# Reviewing a minibinder against a DUF2314 domain

The starting design is a 72-residue minibinder that lays its first strand along an edge strand of the target, a DUF2314 domain-containing protein from Thioclava pacifica.

Target sequence: MAAARESYSTAFLGAIRAREGEDFLLKAGIDTPGNGREHIWTAPVSISSTEITAELVNEAVYFEGHVGDEITFSPDQISDWSYRRDGKLHGNYTTRVMLPEIPQDQAARLRAILAPLP

Starting design: MRRKAREVLRKLDKGEEDEIIFRVLAGEEEEDEELKEAIELAKERGYEVEFLPIEDENGEITAYFVLFIKKS

A model of the two together, with the target as the first chain:
Amino acid sequence: MAAARESYSTAFLGAIRAREGEDFLLKAGIDTPGNGREHIWTAPVSISSTEITAELVNEAVYFEGHVGDEITFSPDQISDWSYRRDGKLHGNYTTRVMLPEIPQDQAARLRAILAPLP
Amino acid sequence: MRRKAREVLRKLDKGEEDEIIFRVLAGEEEEDEELKEAIELAKERGYEVEFLPIEDENGEITAYFVLFIKKS
């Protein structure tokens, strides 16, 4: 999570400014009642240095949130980021942590499409 | 989803942001009245406004990031 936050400004926002990539997503850590933080993928709608408004791309489990709902969070809550370019997935720090724990054929497919970390 | 550009208007009204990025689907940018209002307000407030295309694998534009940058 910390590595994703450290590269967010230069890599994720850099790609946006460079007109490189598609499918830009941010994973946000959202505080929940009695269940700690839920980390959920979102499609950003507006971004500033202090505030991000984004649409949920998955159903929330521990708070009231449905696909397409807007949520607001700060850059400090970012736990991962993702975009696609030339058939490769960039970022996806949490996906890479998972690779040793999934079936070897699925891990190989993901490794084939993951771009080097910045 | 309701009026996505409303968040840009709110941030511009505060006047505290040097840079705002807003995503709009291709084709919707010409019909989004709140985005048009945000662009007009941004220009009045000294922002430059730039549309940055998002292209799929076939080179087709699917959306834009609209970049609002305060002039230095």

Binder I21 and R23 form backbone hydrogen bonds with target I47 and V45. On one side, the binder's first helix and following loop reach target S46, S48 to E51, and E55. On the other, its second and third strands cover target I16, R19 and F24. Every structure and outcome here is a computed prediction, and nothing has been measured in an assay.

Each step mutates binder residues in the working design, the best one so far.

## Step 1: I21L

I21L is predicted to bind more strongly than the starting design. On the first strand, isoleucine touches target I16 and hydrogen-bonds to the I47 backbone. Leucine keeps both and adds packing against I47, while binder I54 gains target F24 and binder L52 loses target R17. Branching farther from the backbone may let leucine fill this hydrophobic patch better. The variant becomes the working design.

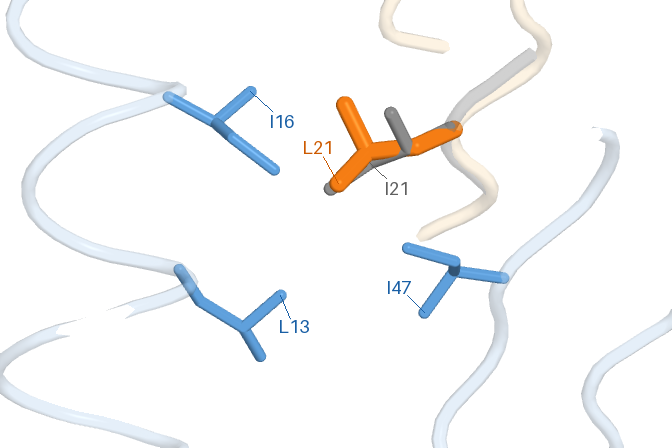
I21L beside target L13, I16 and I47, with the old side chain gray, the new one orange and target residues blue. Here and below, any dashes link polar atoms that lie close in one sampled model; only those that persist from model to model count as bonds in the text.

## Step 2: E50Q/L52F

E50Q/L52F sharply weakens predicted binding and is dropped. Both mutations lie on the second strand. Neutral Q50 gives up the salt bridge to target R19, and F52 stays against that arginine but trades target I16 for R17. Either loss could matter.

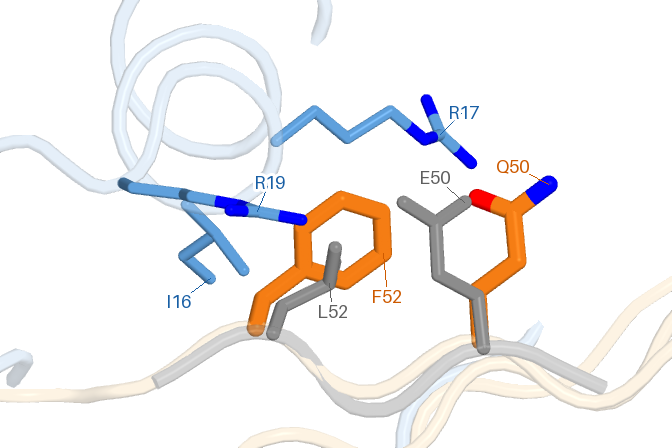
E50Q/L52F near target I16, R17 and R19.

## Step 3: L52F

With L52F alone, the binder is expected to grip far more loosely than the working design. Leucine rests against target I16 and R19, whereas the phenylalanine variant cannot be placed reliably. This mutation could therefore account for the previous result, perhaps because the rigid ring fits poorly. L52 stays.

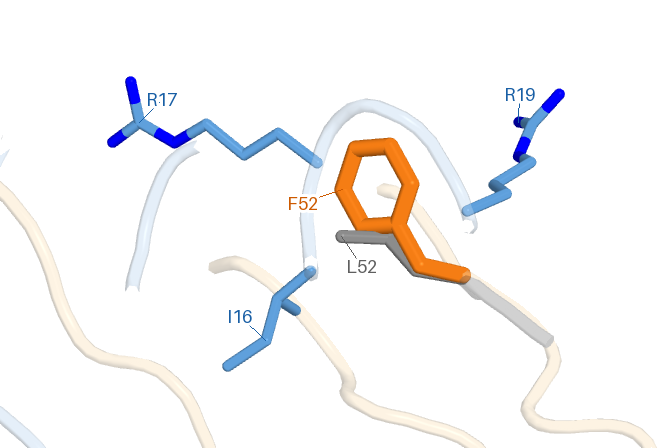
L52F near target I16, R17 and R19.

## Step 4: D13I/L21I

Judged against the working design, D13I/L21I diminishes predicted binding. Position 13, on the first helix, has no steady target contact as either residue. Restoring I21 removes the packing against target I47 and binder I54's contact with target F24. That reverses step 1 and makes the reversion the likelier cause. Neither mutation is kept.

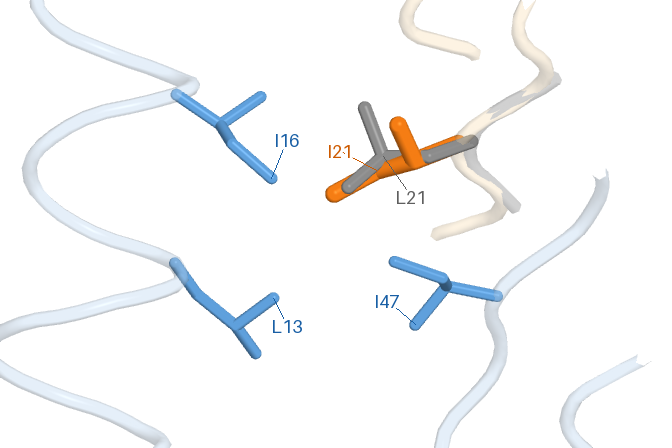
L21I beside target L13, I16 and I47.

## Step 5: P53Y

P53Y makes a much looser binder in the model and is discarded. Proline, on the second strand, sits against target R19, which tyrosine only grazes. Binder I54 shifts from target E22 toward R19, E20 and G21, and binder L21 loses its packing with target I47. Proline's constrained backbone may help hold this strand in position.

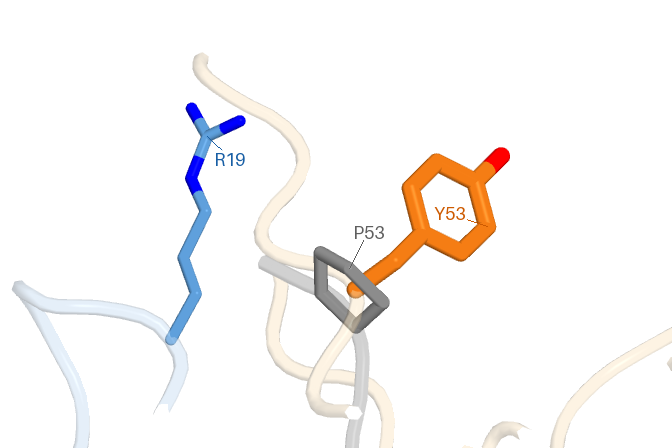
P53Y beside target R19.

## Step 6: K11R/L52F

Once K11R/L52F is made, the predicted interaction is badly undermined. On the first helix, R11 keeps lysine's salt bridge to target E51, but its hydrogen bond moves from target S46 to S48. F52 again trades target I16 for R17. Since L52F is damaging alone, little can be concluded about K11R. The pair is dropped.

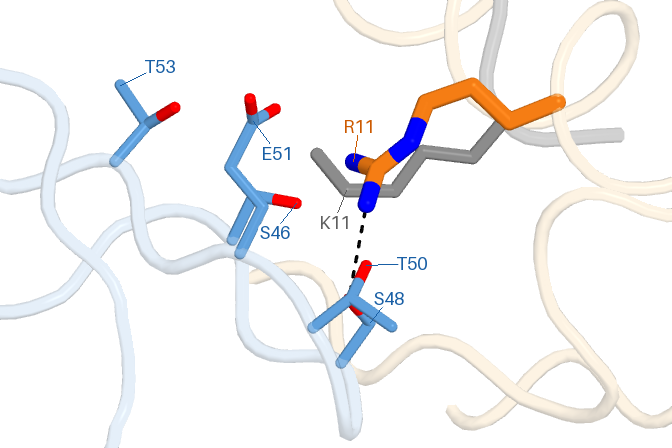
K11R near target S46, S48, T50, E51 and T53.

## Step 7: E19N

The E19N variant is computed to bind more weakly than the working design. At the start of the first strand, the salt bridge to target R17 becomes a hydrogen bond from a shorter, neutral side chain. Binder R10 and K11 also lose contacts around target S46, S48 and E51. Charge pairing appears useful here, so binder E19 stays.

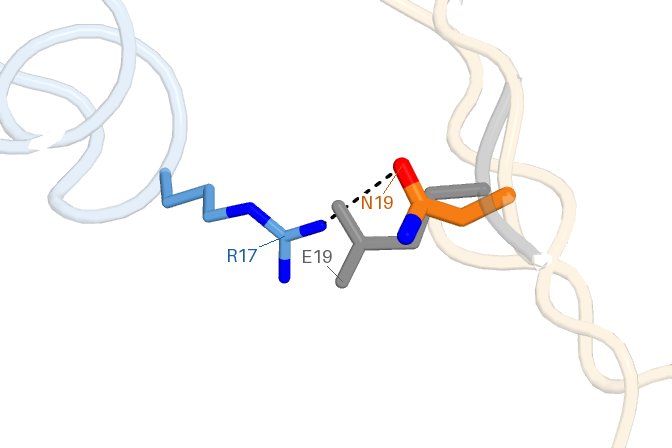
E19N beside target R17.

## Step 8: K14E/L21I

K14E/L21I weakens predicted binding and is set aside. Helix position 14 makes no steady target contact with either charge. The contacts with target I47 and F24 disappear just as in step 4, again pointing to the loss of leucine.

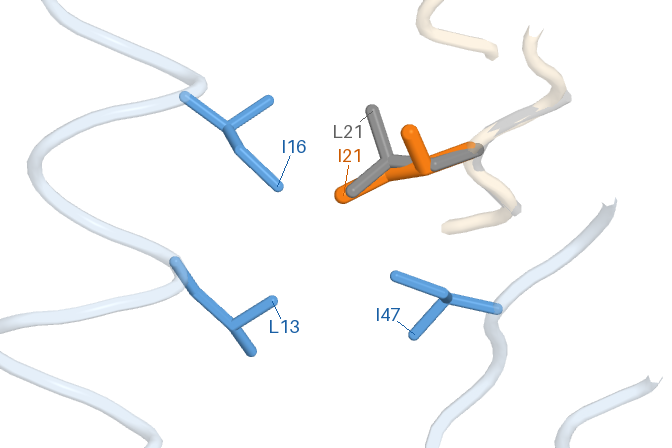
L21I beside target L13, I16 and I47.

## Step 9: R23I

With R23I, the modelled grip is far looser. This first-strand arginine pairs backbones with target V45 and lies against it, hydrogen-bonds to the P44 backbone, and forms a salt bridge with E55. The isoleucine variant has no dependable placement. Its side chain offers neither charge nor hydrogen bonds, which plausibly removes an anchor. R23 stays.

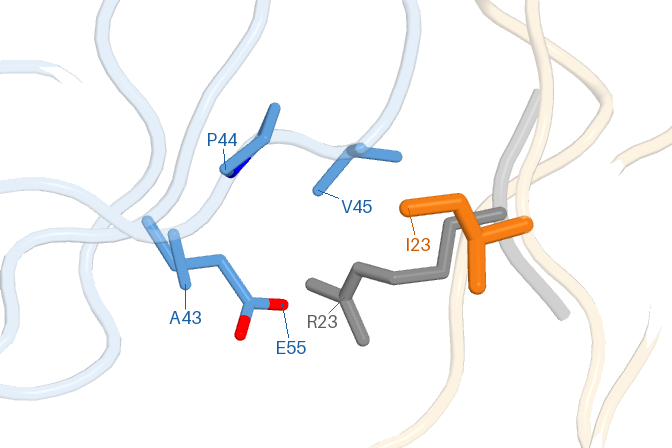
R23I near target A43, P44, V45 and E55.

## Step 10: V8E/D13I

V8E/D13I improves predicted binding over the working design. Neither helix position had a steady target contact, and I13 still has none. E8 now sits near target E51, a like-charge pairing that does not explain the gain.

The helix appears to settle differently. Binder A5 gains packing with target V45 and a backbone hydrogen bond to E70, and binder L12 reaches target S48. Meanwhile binder E7 moves away from target E51, R10 loses its salt bridge there, and K11 loses its bond to target S46. Neither mutation can be credited alone, and both enter the working design.

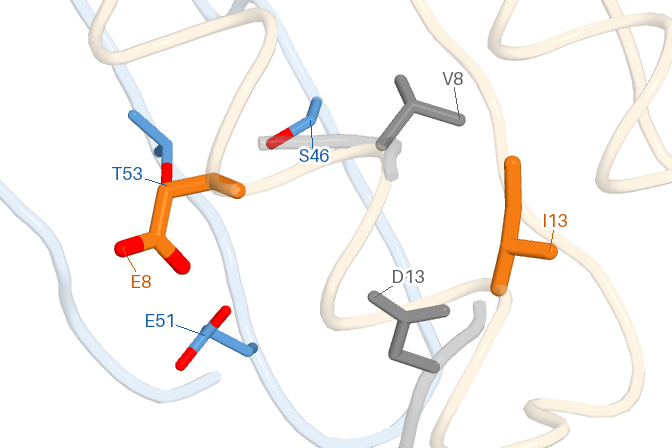
V8E/D13I near target S46, E51 and T53, with the old binder laid onto the new pose.

## Step 11: L52F

In this new background, L52F is predicted to make a much looser binder. The ring keeps target I16 and R19 and adds R17, so losing I16 cannot be the whole explanation for its earlier results. Binder R2 gains salt bridges to target E55 and E70, but the new contacts of binder A5 and L12 vanish. The larger residue may disturb how the whole binder sits. L52 stays.

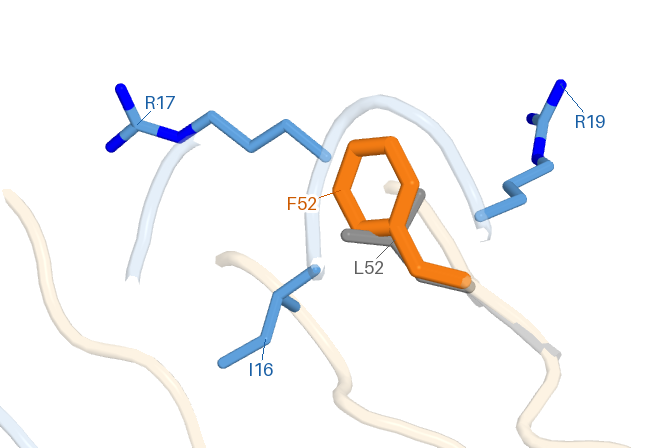
L52F near target I16, R17 and R19.

## Step 12: A5R/P53E

Once A5R/P53E is made, the computed interaction is severely weakened. R5 loses alanine's contacts with target V45 and E70, and binder F22 also leaves V45. E53 replaces proline's packing against target R19 with a salt bridge, which does not rescue the pair. Crowding at position 5 or the loss of proline could be responsible. Both mutations are dropped.

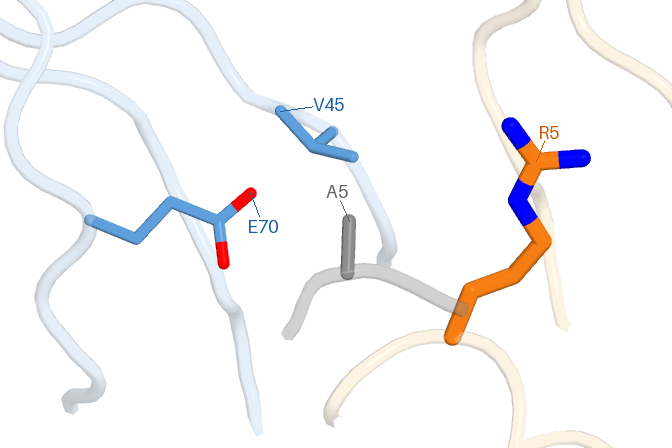
A5R near target V45 and E70.

## Step 13: M1H/F22Q

M1H/F22Q is predicted to bind far more weakly and is discarded. In the working design, the terminal M1 touches target E55 and E70, and first-strand F22 covers target V45 and S46. The variant's position on the target is uncertain. Losing a hydrophobic ring within the paired strand is a plausible cause, though F22Q is not isolated.

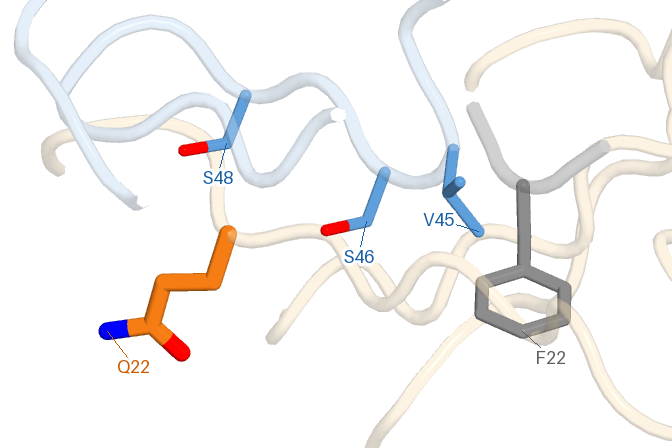
F22Q near target V45, S46 and S48, with the variant laid onto the earlier design's pose.

## Step 14: A5L/E57P

A5L/E57P greatly weakens modelled binding. In the loop after the second strand, P57 replaces a like-charge approach to target E22 with packing, which looks helpful. However, L5 loses target V45 and E70, and binder L12 leaves target S48. The resemblance to step 12 suggests that position 5 has little room, although both tests include a second mutation. The working design is unchanged.

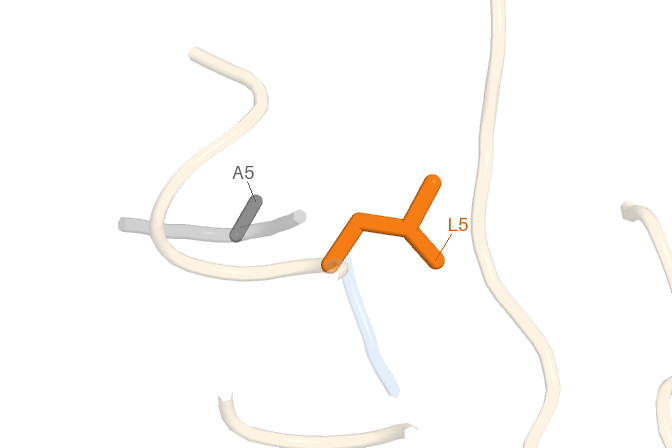
A5L with the old binder laid onto the new pose and no target residue close enough to draw.

## Step 15: E8R/L21V

With E8R/L21V, the binder is expected to hold on far more loosely. R8 turns the like-charge pairing with target E51 into a salt bridge. V21 keeps its backbone hydrogen bond but no longer packs with target I16 or I47, and binder I54 loses target F24. The smaller valine probably underfills the patch, though E8R may also contribute. Neither is kept.

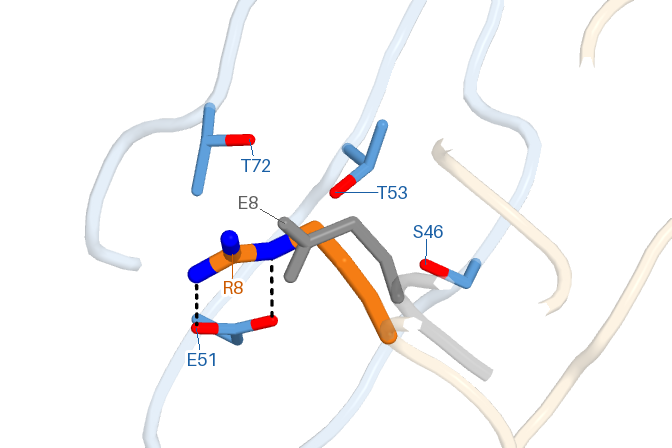
E8R near target S46, E51, T53 and T72.

## Step 16: R3Q/E17D

Against the working design, R3Q/E17D improves predicted binding. At the start of the helix, Q3 gains a backbone hydrogen bond to target E70, where arginine had no steady contact. In the loop, the shorter D17 gives up packing with target T50 but still touches S48 and hydrogen-bonds to S49 and T50. Binder R2 gains target V45 and a salt bridge to E55, and binder K4 gains target T53. Better seating of the helix tip may explain the gain, but the mutations are not separated. Both are kept.

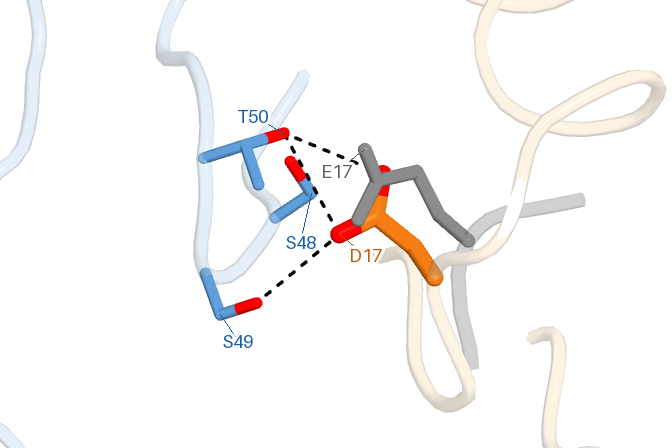
E17D beside target S48, S49 and T50.

## The resulting design

The best design overall carries R3Q/V8E/D13I/E17D/I21L. It is predicted to bind far better than the start, with a confidently modelled interface.

Final design: MRQKAREELRKLIKGEDDEILFRVLAGEEEEDEELKEAIELAKERGYEVEFLPIEDENGEITAYFVLFIKKS

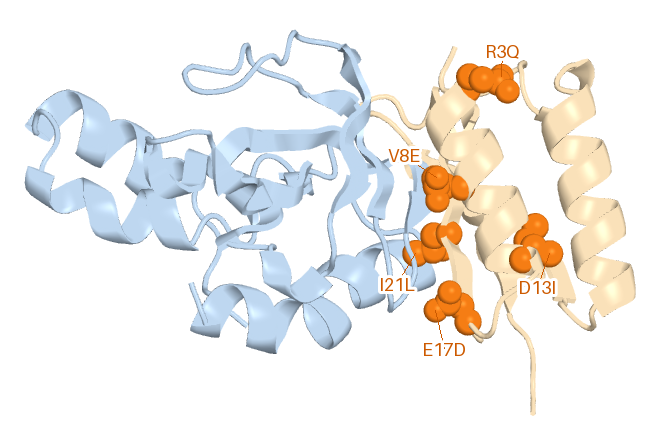
The final complex, with the target pale blue, the binder pale orange and side chains that differ from the start as orange spheres.

## What this target wants

The predictions favor a binder strand paired with target V45 and I47. Binder position 21 does best with leucine against target I16 and I47, and position 23 with arginine reaching the target's P44 backbone and E55. Between them, binder F22 is worth keeping, on less direct evidence. Binder L52, P53, I54 and F65 complete the hydrophobic cover over target I16, R19 and F24.

Around this core, the models favor acidic residues at binder 19 and probably 50, facing target R17 and R19, and accept aspartate at binder 17 against the target's S48 to T50 loop. The helix tip sits against target V45, T53 and E70, apparently best with a small residue at binder 5.

The predictions argue against aromatic rings at binder 52 or 53, beta-branched residues at 21, and removing the charge at 19 or 23. A new salt bridge is also a poor guide by itself, since several variants gain one while losing packing elsewhere and are predicted to bind far more weakly.